Substitutions in a nanobody directed at a DUF5615 domain-containing protein

The target is a DUF5615 domain-containing protein from unclassified Bacteroidota.

Target sequence: MPIQLLLDEDVPVPLRHDFDSAFDVETVEYRGWKSAENGDLLRRAEAEYDVFVTLDKNLPSQQNIGTFDIGVVVLCGNDVRLPALRELMPEANEMIRSVERGTLARVFPPNEATP

Starting nanobody, numbered sequentially along the chain: QVQLVESGGGLVQAGGSLRLSCTASGRTSGIYLMAWFRQAPGKEREFLATVLWLSGGTYYMDSVKGRFTISRDKGKNTVYLQMDSLKPEDTAVYYCTARTVDSGTYEYWGQGTQVTVSS

The two are predicted to dock like this:
């Protein structure tokens, strides 16, 4: 079964092409879920998706991810322009395959040395 | 805790080659990426290359692309840096580092191995 991936609305549409073609990718906008608050969004998503991808660095401080049956991957670029986000994507694809349900992983630029 | 140990450094003439190794030990199951950095005297530590642990995918800085090759052996918990066409500008201490799923940052570093390229 392909990994079922849900992209938050803050993930730029062109970035979809940088996700591994083996993933089944849908968006919050396509599902009509743009108005859902993060907790409600994750509750809806866990029933149908394996991994939720977002740019929202504040999500871990707002939600207890351990209570949800879905993996979360946060793209932690300081630059949200498309070329900079594309640099995150090889690691992001690896992390999408690795993240466990109920856990959150952060993906940083490959040259980021700061702890 | 993860411990990283680099080896394979030394003195080589310009145009020559070296292969660096870095072996990880301890709690290595969370490693998803290993990388090489270097630091020349009086300069900031410089990123060189990454290898993804599961897929083997690689990423290189433009300055070393085509000359350096990063690879890994999962069974030995070892990452390699094959350095070809070495230049005096490649003289530096080379450091191995890793990212784990828990933090996503370069939290663990080796002590480094010296590479000296003579003209």
């Amino acid at each position: 079964m392909p990994i079922q991936l849900l992209l938050d609305e803050d993930v730029p549409v062109p970035l979809r092409h940088d996700f591994d073609s083996a993933f089944d990718v849908e968006t919050v906008e396509y599902r009509g879920w743009k108005s859902a608050e993060n907790g409600d969004l994750l509750r809806r998503a866990e029933a149908e998706y394996d991994v939720f991808v977002t740019l929202d660095k504040n999500l871990p401080s707002q939600q207890n991810i351990g209570t949800f049956d879905i993996g979360v991957v946060v793209l932690c670029g300081n630059d949200v322009r498309l070329p900079a986000l594309r640099e995150l994507m090889p690691e992001a694809n690896e992390m999408i395959r690795s993240v466990e349900r109920g856990t959150l992983a952060r993906v940083f630029p490959p040259n980021e040395a700061t702890p | 805790q993860v411990q990283l140990v680099e080896s394979g450094g030394g003195l080589v003439q310009a145009g020559g080659s070296l292969r660096l190794s870095c072996t990880a030990s301890g709690r290595t199951s969370g490693i998803y990426l290993m990388a090489w950095f270097r630091q020349a005297p009086g300069k900031e530590r410089e990123f060189l290359a990454t290898v993804l642990w599961l897929s083997g995918g690689t990423y290189y800085m433009d300055s070393v692309k085509g000359r350096f090759t990063i690879s890994r052996d999962k069974g030995k918990n070892t990452v390699y840096l094959q350095m070809d066409s070495l230049k005096p500008e490649d003289t530096a201490v080379y450091y191995c580092t890793a990212r784990t799923v828990d933090s996503g940052t370069y939290e663990y570093w080796g002590q480094g191995t010296q590479v000296t390229v003579s003209s």

All structures and binding effects here are computed, not measured, and may be mistaken.

The first variant has threonine in place of Ser103 in the nanobody's CDR3, and predicted affinity rises. Serine only grazes target Phe108, while threonine, which keeps the hydroxyl and adds a methyl group, also brushes Arg106. Such light contacts do little to explain the gain. This variant becomes the parent sequence, the baseline for comparison and further substitution.

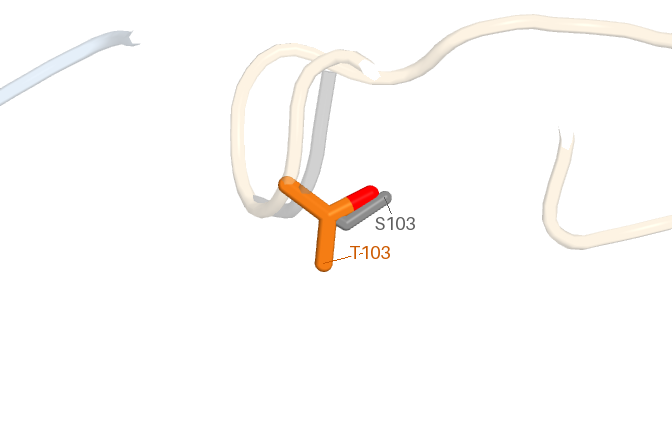
Threonine in place of Ser103, with the old side chain gray and the new one orange; target residues, blue in the close-ups, are too distant to appear here. Only one of the repeated predictions is pictured each time, with dashes for its possible hydrogen bonds; the text counts only contacts that most of the models share.

With alanine in place of Tyr32 in CDR1, predicted affinity falls sharply. The tyrosine hydrogen-bonds to target Glu91 and lies against both Glu91 and Met95, whereas alanine keeps only the Met95 contact. Nanobody Trp53 also loses a backbone hydrogen bond to target Glu94. The ring and its hydroxyl appear to be needed to engage Glu91, and Tyr32 stays.

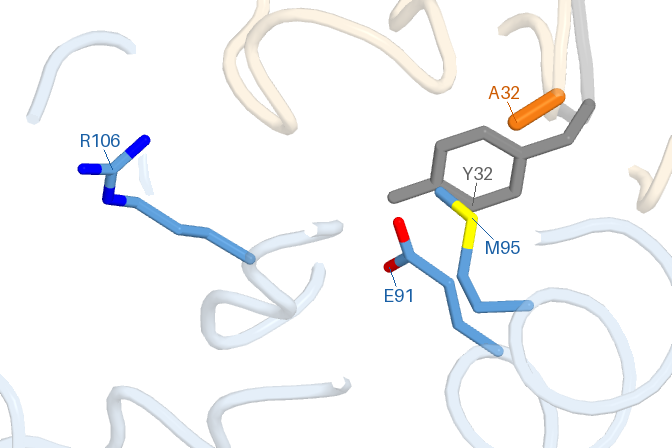
Alanine in place of Tyr32, with target Glu91, Met95 and Arg106.

Glutamine in place of Thr103 causes a large fall in predicted affinity. The faint contact with target Arg106 disappears and that with Phe108 remains. So small a difference hardly accounts for the result, although a longer, more flexible side chain may suit this part of the loop poorly.

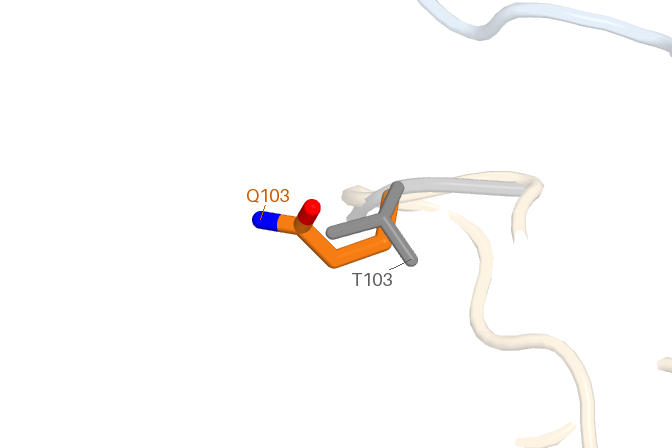
Glutamine in place of Thr103, with no target residue near enough to draw.

Predicted affinity falls steeply with aspartate in place of Tyr59 in CDR2 and leucine in place of Val101 in CDR3. Leucine retains valine's contact with target Met95 and extends to Ser98, but aspartate all but loses the tyrosine's packing against Pro110. Burying part of a charged group could be costly, though the two effects cannot be separated. Neither substitution is kept.

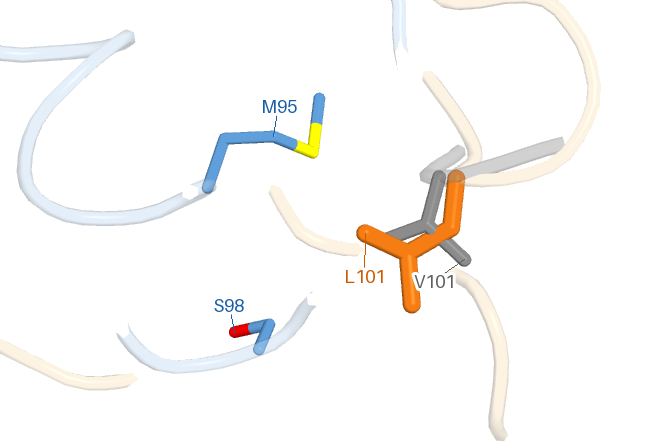
Leucine in place of Val101, with target Met95 and Ser98.

When the nanobody has threonine in place of Tyr59 and tyrosine in place of Val101, predicted affinity rises. Threonine scarcely reaches target Pro110, and the new tyrosine covers Met95 and Ser98. Nanobody Trp109 gains contact with target Ala113, while Trp53, Leu54 and Ser55 lose backbone hydrogen bonds to target Glu94. The contacts at 59 and 101 resemble those of the preceding variant, so the difference may lie in a neutral residue at 59, a broad aromatic ring at 101, or both. The pair enters the parent sequence.

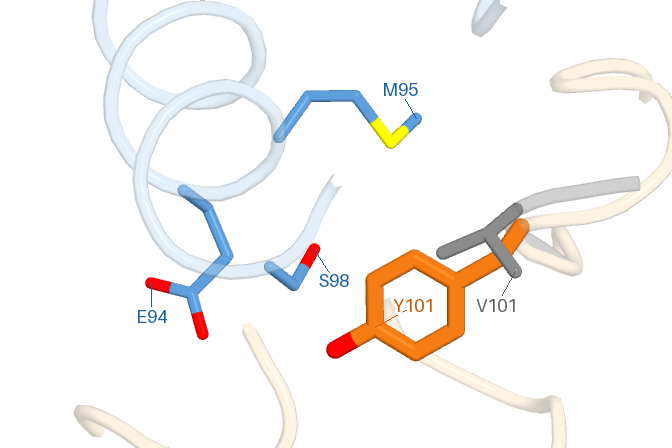
Tyrosine in place of Val101, with target Glu94, Met95 and Ser98.

Isoleucine in place of Leu52 in CDR2 makes predicted affinity fall greatly. Leucine rests against Pro90, Glu91 and Glu94 on a target helix, and the variant cannot be placed reliably on the target. Because isoleucine is equally large and similarly hydrophobic but branches nearer the backbone, shape is the likely issue. Leu52 is retained.

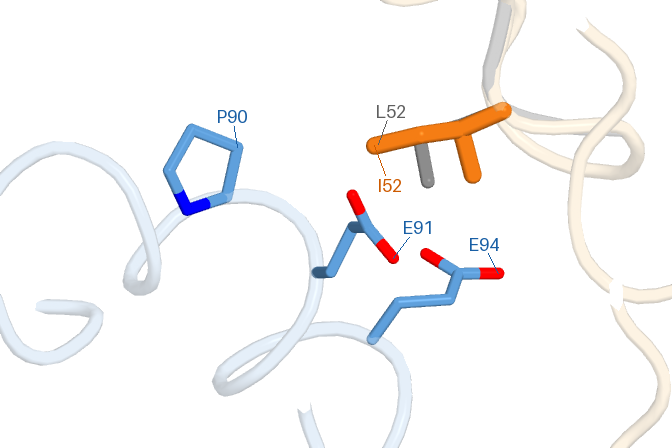
Isoleucine in place of Leu52, overlaid on the parent's pose, with target Pro90, Glu91 and Glu94.

A variant with glycine in place of Ser55 in CDR2 and threonine in place of Gly104 in CDR3 shows a large fall in predicted affinity, and its position on the target is uncertain. In the parent sequence, Ser55 merely skims target Glu94, and Gly104 skims Arg106 and Phe108. Adding or removing glycine changes the conformations open to a loop, so either substitution could be responsible. Both are dropped.

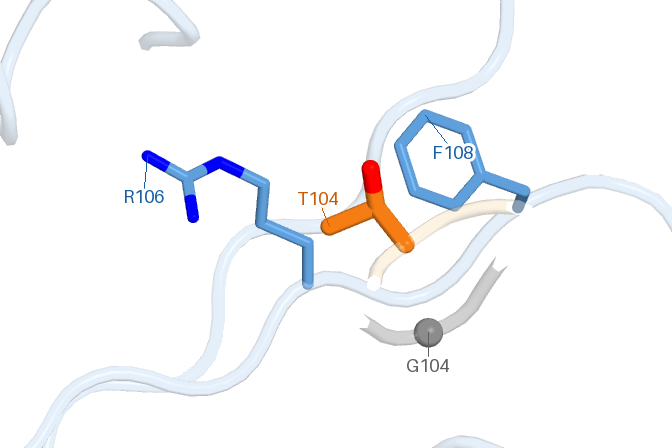
Threonine in place of Gly104, overlaid on the parent's pose, with target Arg106 and Phe108.

With glutamine in place of Arg99 in CDR3, predicted affinity falls far below that of the parent sequence, and no dependable complex emerges. The arginine forms a salt bridge with target Glu91, hydrogen-bonds to the backbone of Phe108, Pro109 and Glu112, and lies against Phe108. It thus links the target's helix to its terminal loop. Glutamine can donate hydrogen bonds, but it is shorter and uncharged and probably cannot sustain this network.

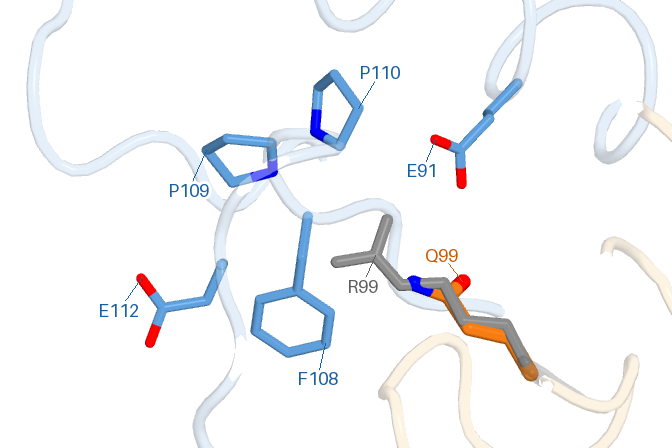
Glutamine in place of Arg99, overlaid on the parent's pose, with target Glu91, Phe108, Pro109, Pro110 and Glu112.

Methionine in place of Arg99 brings a steep fall in predicted affinity, again without a trustworthy binding arrangement. It mimics arginine's aliphatic stem but offers neither charge nor side-chain hydrogen-bond donors. Together, the two variants suggest that the guanidinium group is what this site needs, and Arg99 stays.

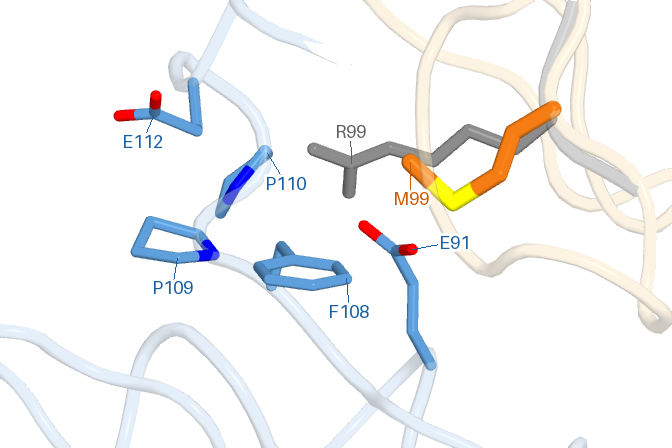
Methionine in place of Arg99, overlaid on the parent's pose, with target Glu91, Phe108, Pro109, Pro110 and Glu112.

For tryptophan in place of Thr103, predicted affinity falls heavily. The complex is too uncertain to show what replaces threonine's light contacts with target Arg106 and Phe108. As with glutamine, the larger side chain may crowd the interface or distort CDR3.

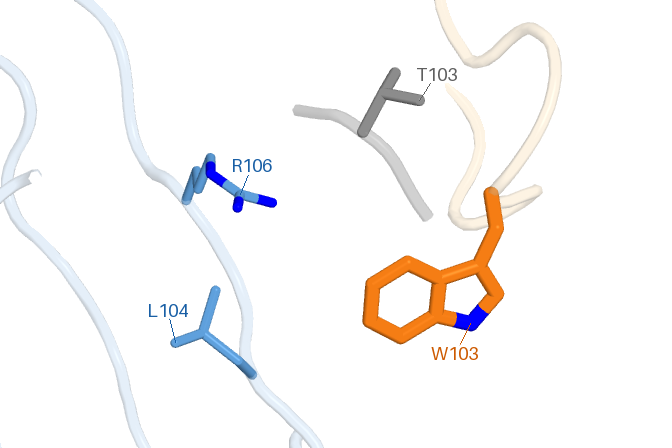
Tryptophan in place of Thr103, overlaid on the parent's pose, with target Leu104 and Arg106.

Arginine in place of Thr105 in CDR3 leaves predicted affinity about the same. Both residues lie against target Phe108 and Pro115, and arginine adds a hydrogen bond to the backbone of Thr114. Any benefit may be offset by the cost of ordering a long side chain. The parent sequence keeps threonine.

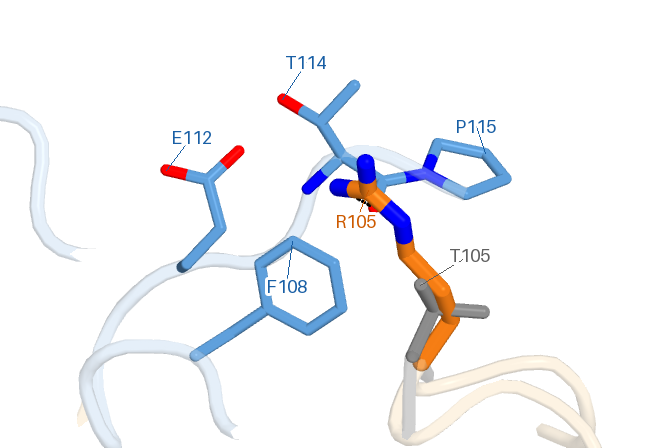
Arginine in place of Thr105, with target Phe108, Glu112, Thr114 and Pro115.

With glutamine in place of Leu54 in CDR2, predicted affinity rises. Leucine has only marginal contact with target Glu94, whereas glutamine settles against it. Nanobody Tyr101 also gains a hydrogen bond to Glu94, although Trp109 loses contact with target Ala113. A polar amide is plausibly a better neighbor for the carboxylate than a hydrocarbon side chain. Gln54 joins the parent sequence.

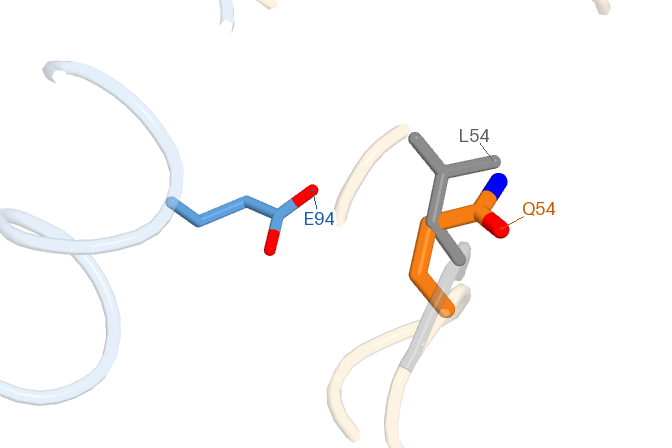
Glutamine in place of Leu54, with target Glu94.

Combining valine in place of Tyr101 with alanine in place of Thr105 makes predicted affinity fall. Valine holds on to target Met95 but gives up the Ser98 contact and the hydrogen bond to Glu94, while alanine keeps Pro115 and loses Phe108. A new backbone hydrogen bond from nanobody Gln54 to target Glu94 apparently does not compensate. Either smaller side chain could contribute, and neither is adopted.

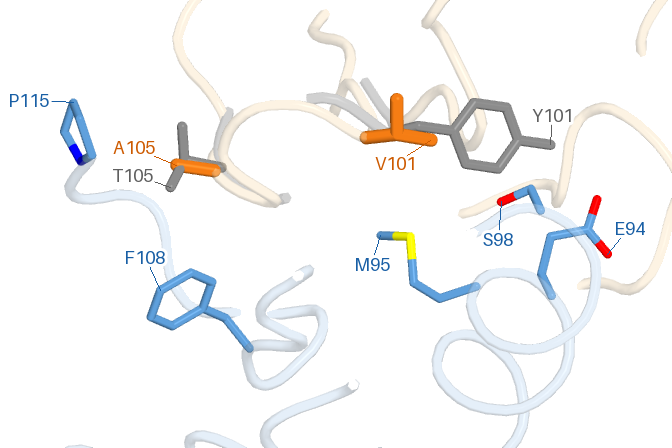
Valine in place of Tyr101 and alanine in place of Thr105, with target Glu94, Met95, Ser98, Phe108 and Pro115.

Predicted affinity is essentially unchanged by tyrosine in place of Thr105. The ring meets the same target residues, Phe108 and Pro115, and nanobody Trp109 regains contact with target Ala113. Position 105 seems to accommodate larger side chains without rewarding them, and threonine remains.

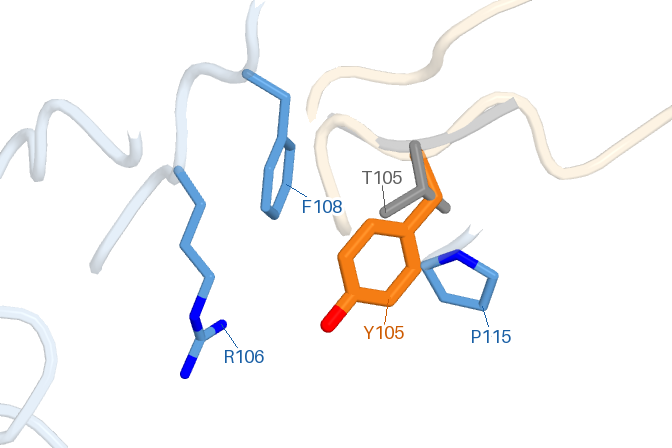
Tyrosine in place of Thr105, with target Arg106, Phe108 and Pro115.

Glutamate in place of Thr103 produces a large fall in predicted affinity and leaves the binding mode unresolved. A negative charge might seem suited to nearby target Arg106, yet neutral glutamine and tryptophan fare badly too. Size is therefore a more consistent explanation than charge, and Thr103 stays.

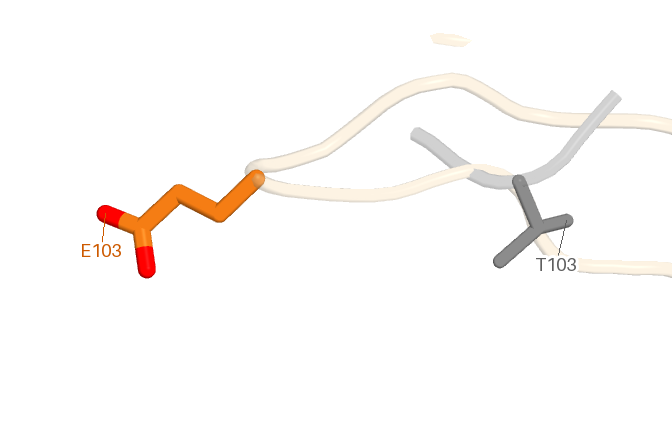
Glutamate in place of Thr103, overlaid on the parent's pose, with no target residue near enough to draw.

With arginine in place of Tyr32 and histidine in place of Tyr101, predicted affinity falls sharply. Arginine forms a salt bridge with target Glu91, hydrogen-bonds to the backbone of Arg106 and still touches Met95, but lacks the tyrosine's packing against Glu91 and Glu94. Histidine keeps Met95 while losing Ser98 and the hydrogen bond to Glu94. The new interactions, including a hydrogen bond from nanobody Ser55 to target Glu94, seem not to make up for the two tyrosines, whose separate contributions are not resolved here. The parent sequence stands.

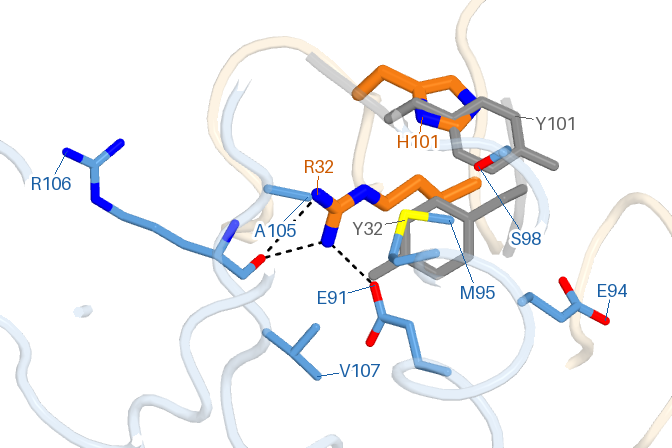
Arginine in place of Tyr32 and histidine in place of Tyr101, with target residues including Glu91, Glu94, Met95, Ser98 and Arg106.

The best design carries Gln54, Thr59, Tyr101 and Thr103. Its predicted affinity is far above that of the starting nanobody, and its interface is modelled with confidence.

Final sequence: QVQLVESGGGLVQAGGSLRLSCTASGRTSGIYLMAWFRQAPGKEREFLATVLWQSGGTTYMDSVKGRFTISRDKGKNTVYLQMDSLKPEDTAVYYCTARTYDTGTYEYWGQGTQVTVSS

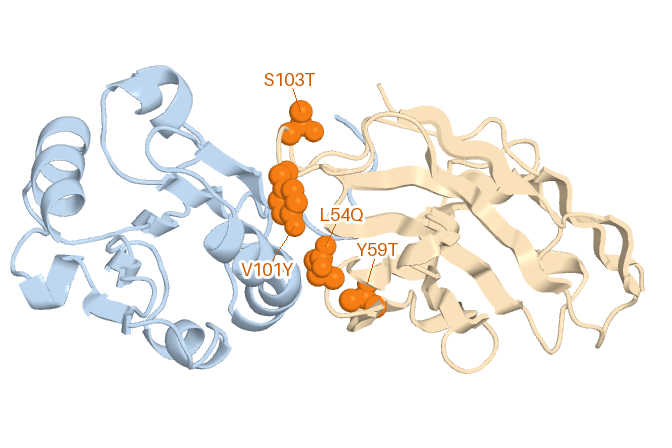
The final complex, with the target pale blue, the nanobody pale orange and the substituted side chains as orange spheres.

The predictions favor a binder that grips both the target's helix around Glu91 and its terminal loop, with arginine at nanobody position 99 bridging the two. Along the helix, they favor tyrosine at 32 for Glu91 and Met95, leucine at 52 for Pro90 and Glu91, and polar glutamine at 54 beside Glu94. Tyrosine at 101 covers Glu94, Met95 and Ser98, though its benefit is seen only together with threonine at 59. Nanobody Leu33 also meets the helix, and Phe37, Phe47 and Tyr106 cover the loop from Pro110 to Ala113, but these positions are untested.

Nanobody position 103 is best served by small threonine, whereas 105, against target Phe108 and Pro115, accepts threonine, arginine or tyrosine. The predictions argue against neutral replacements for Arg99, alanine at 32, isoleucine at 52 and long or bulky side chains at 103. They also caution against treating an added salt bridge or hydrogen bond as a gain in itself.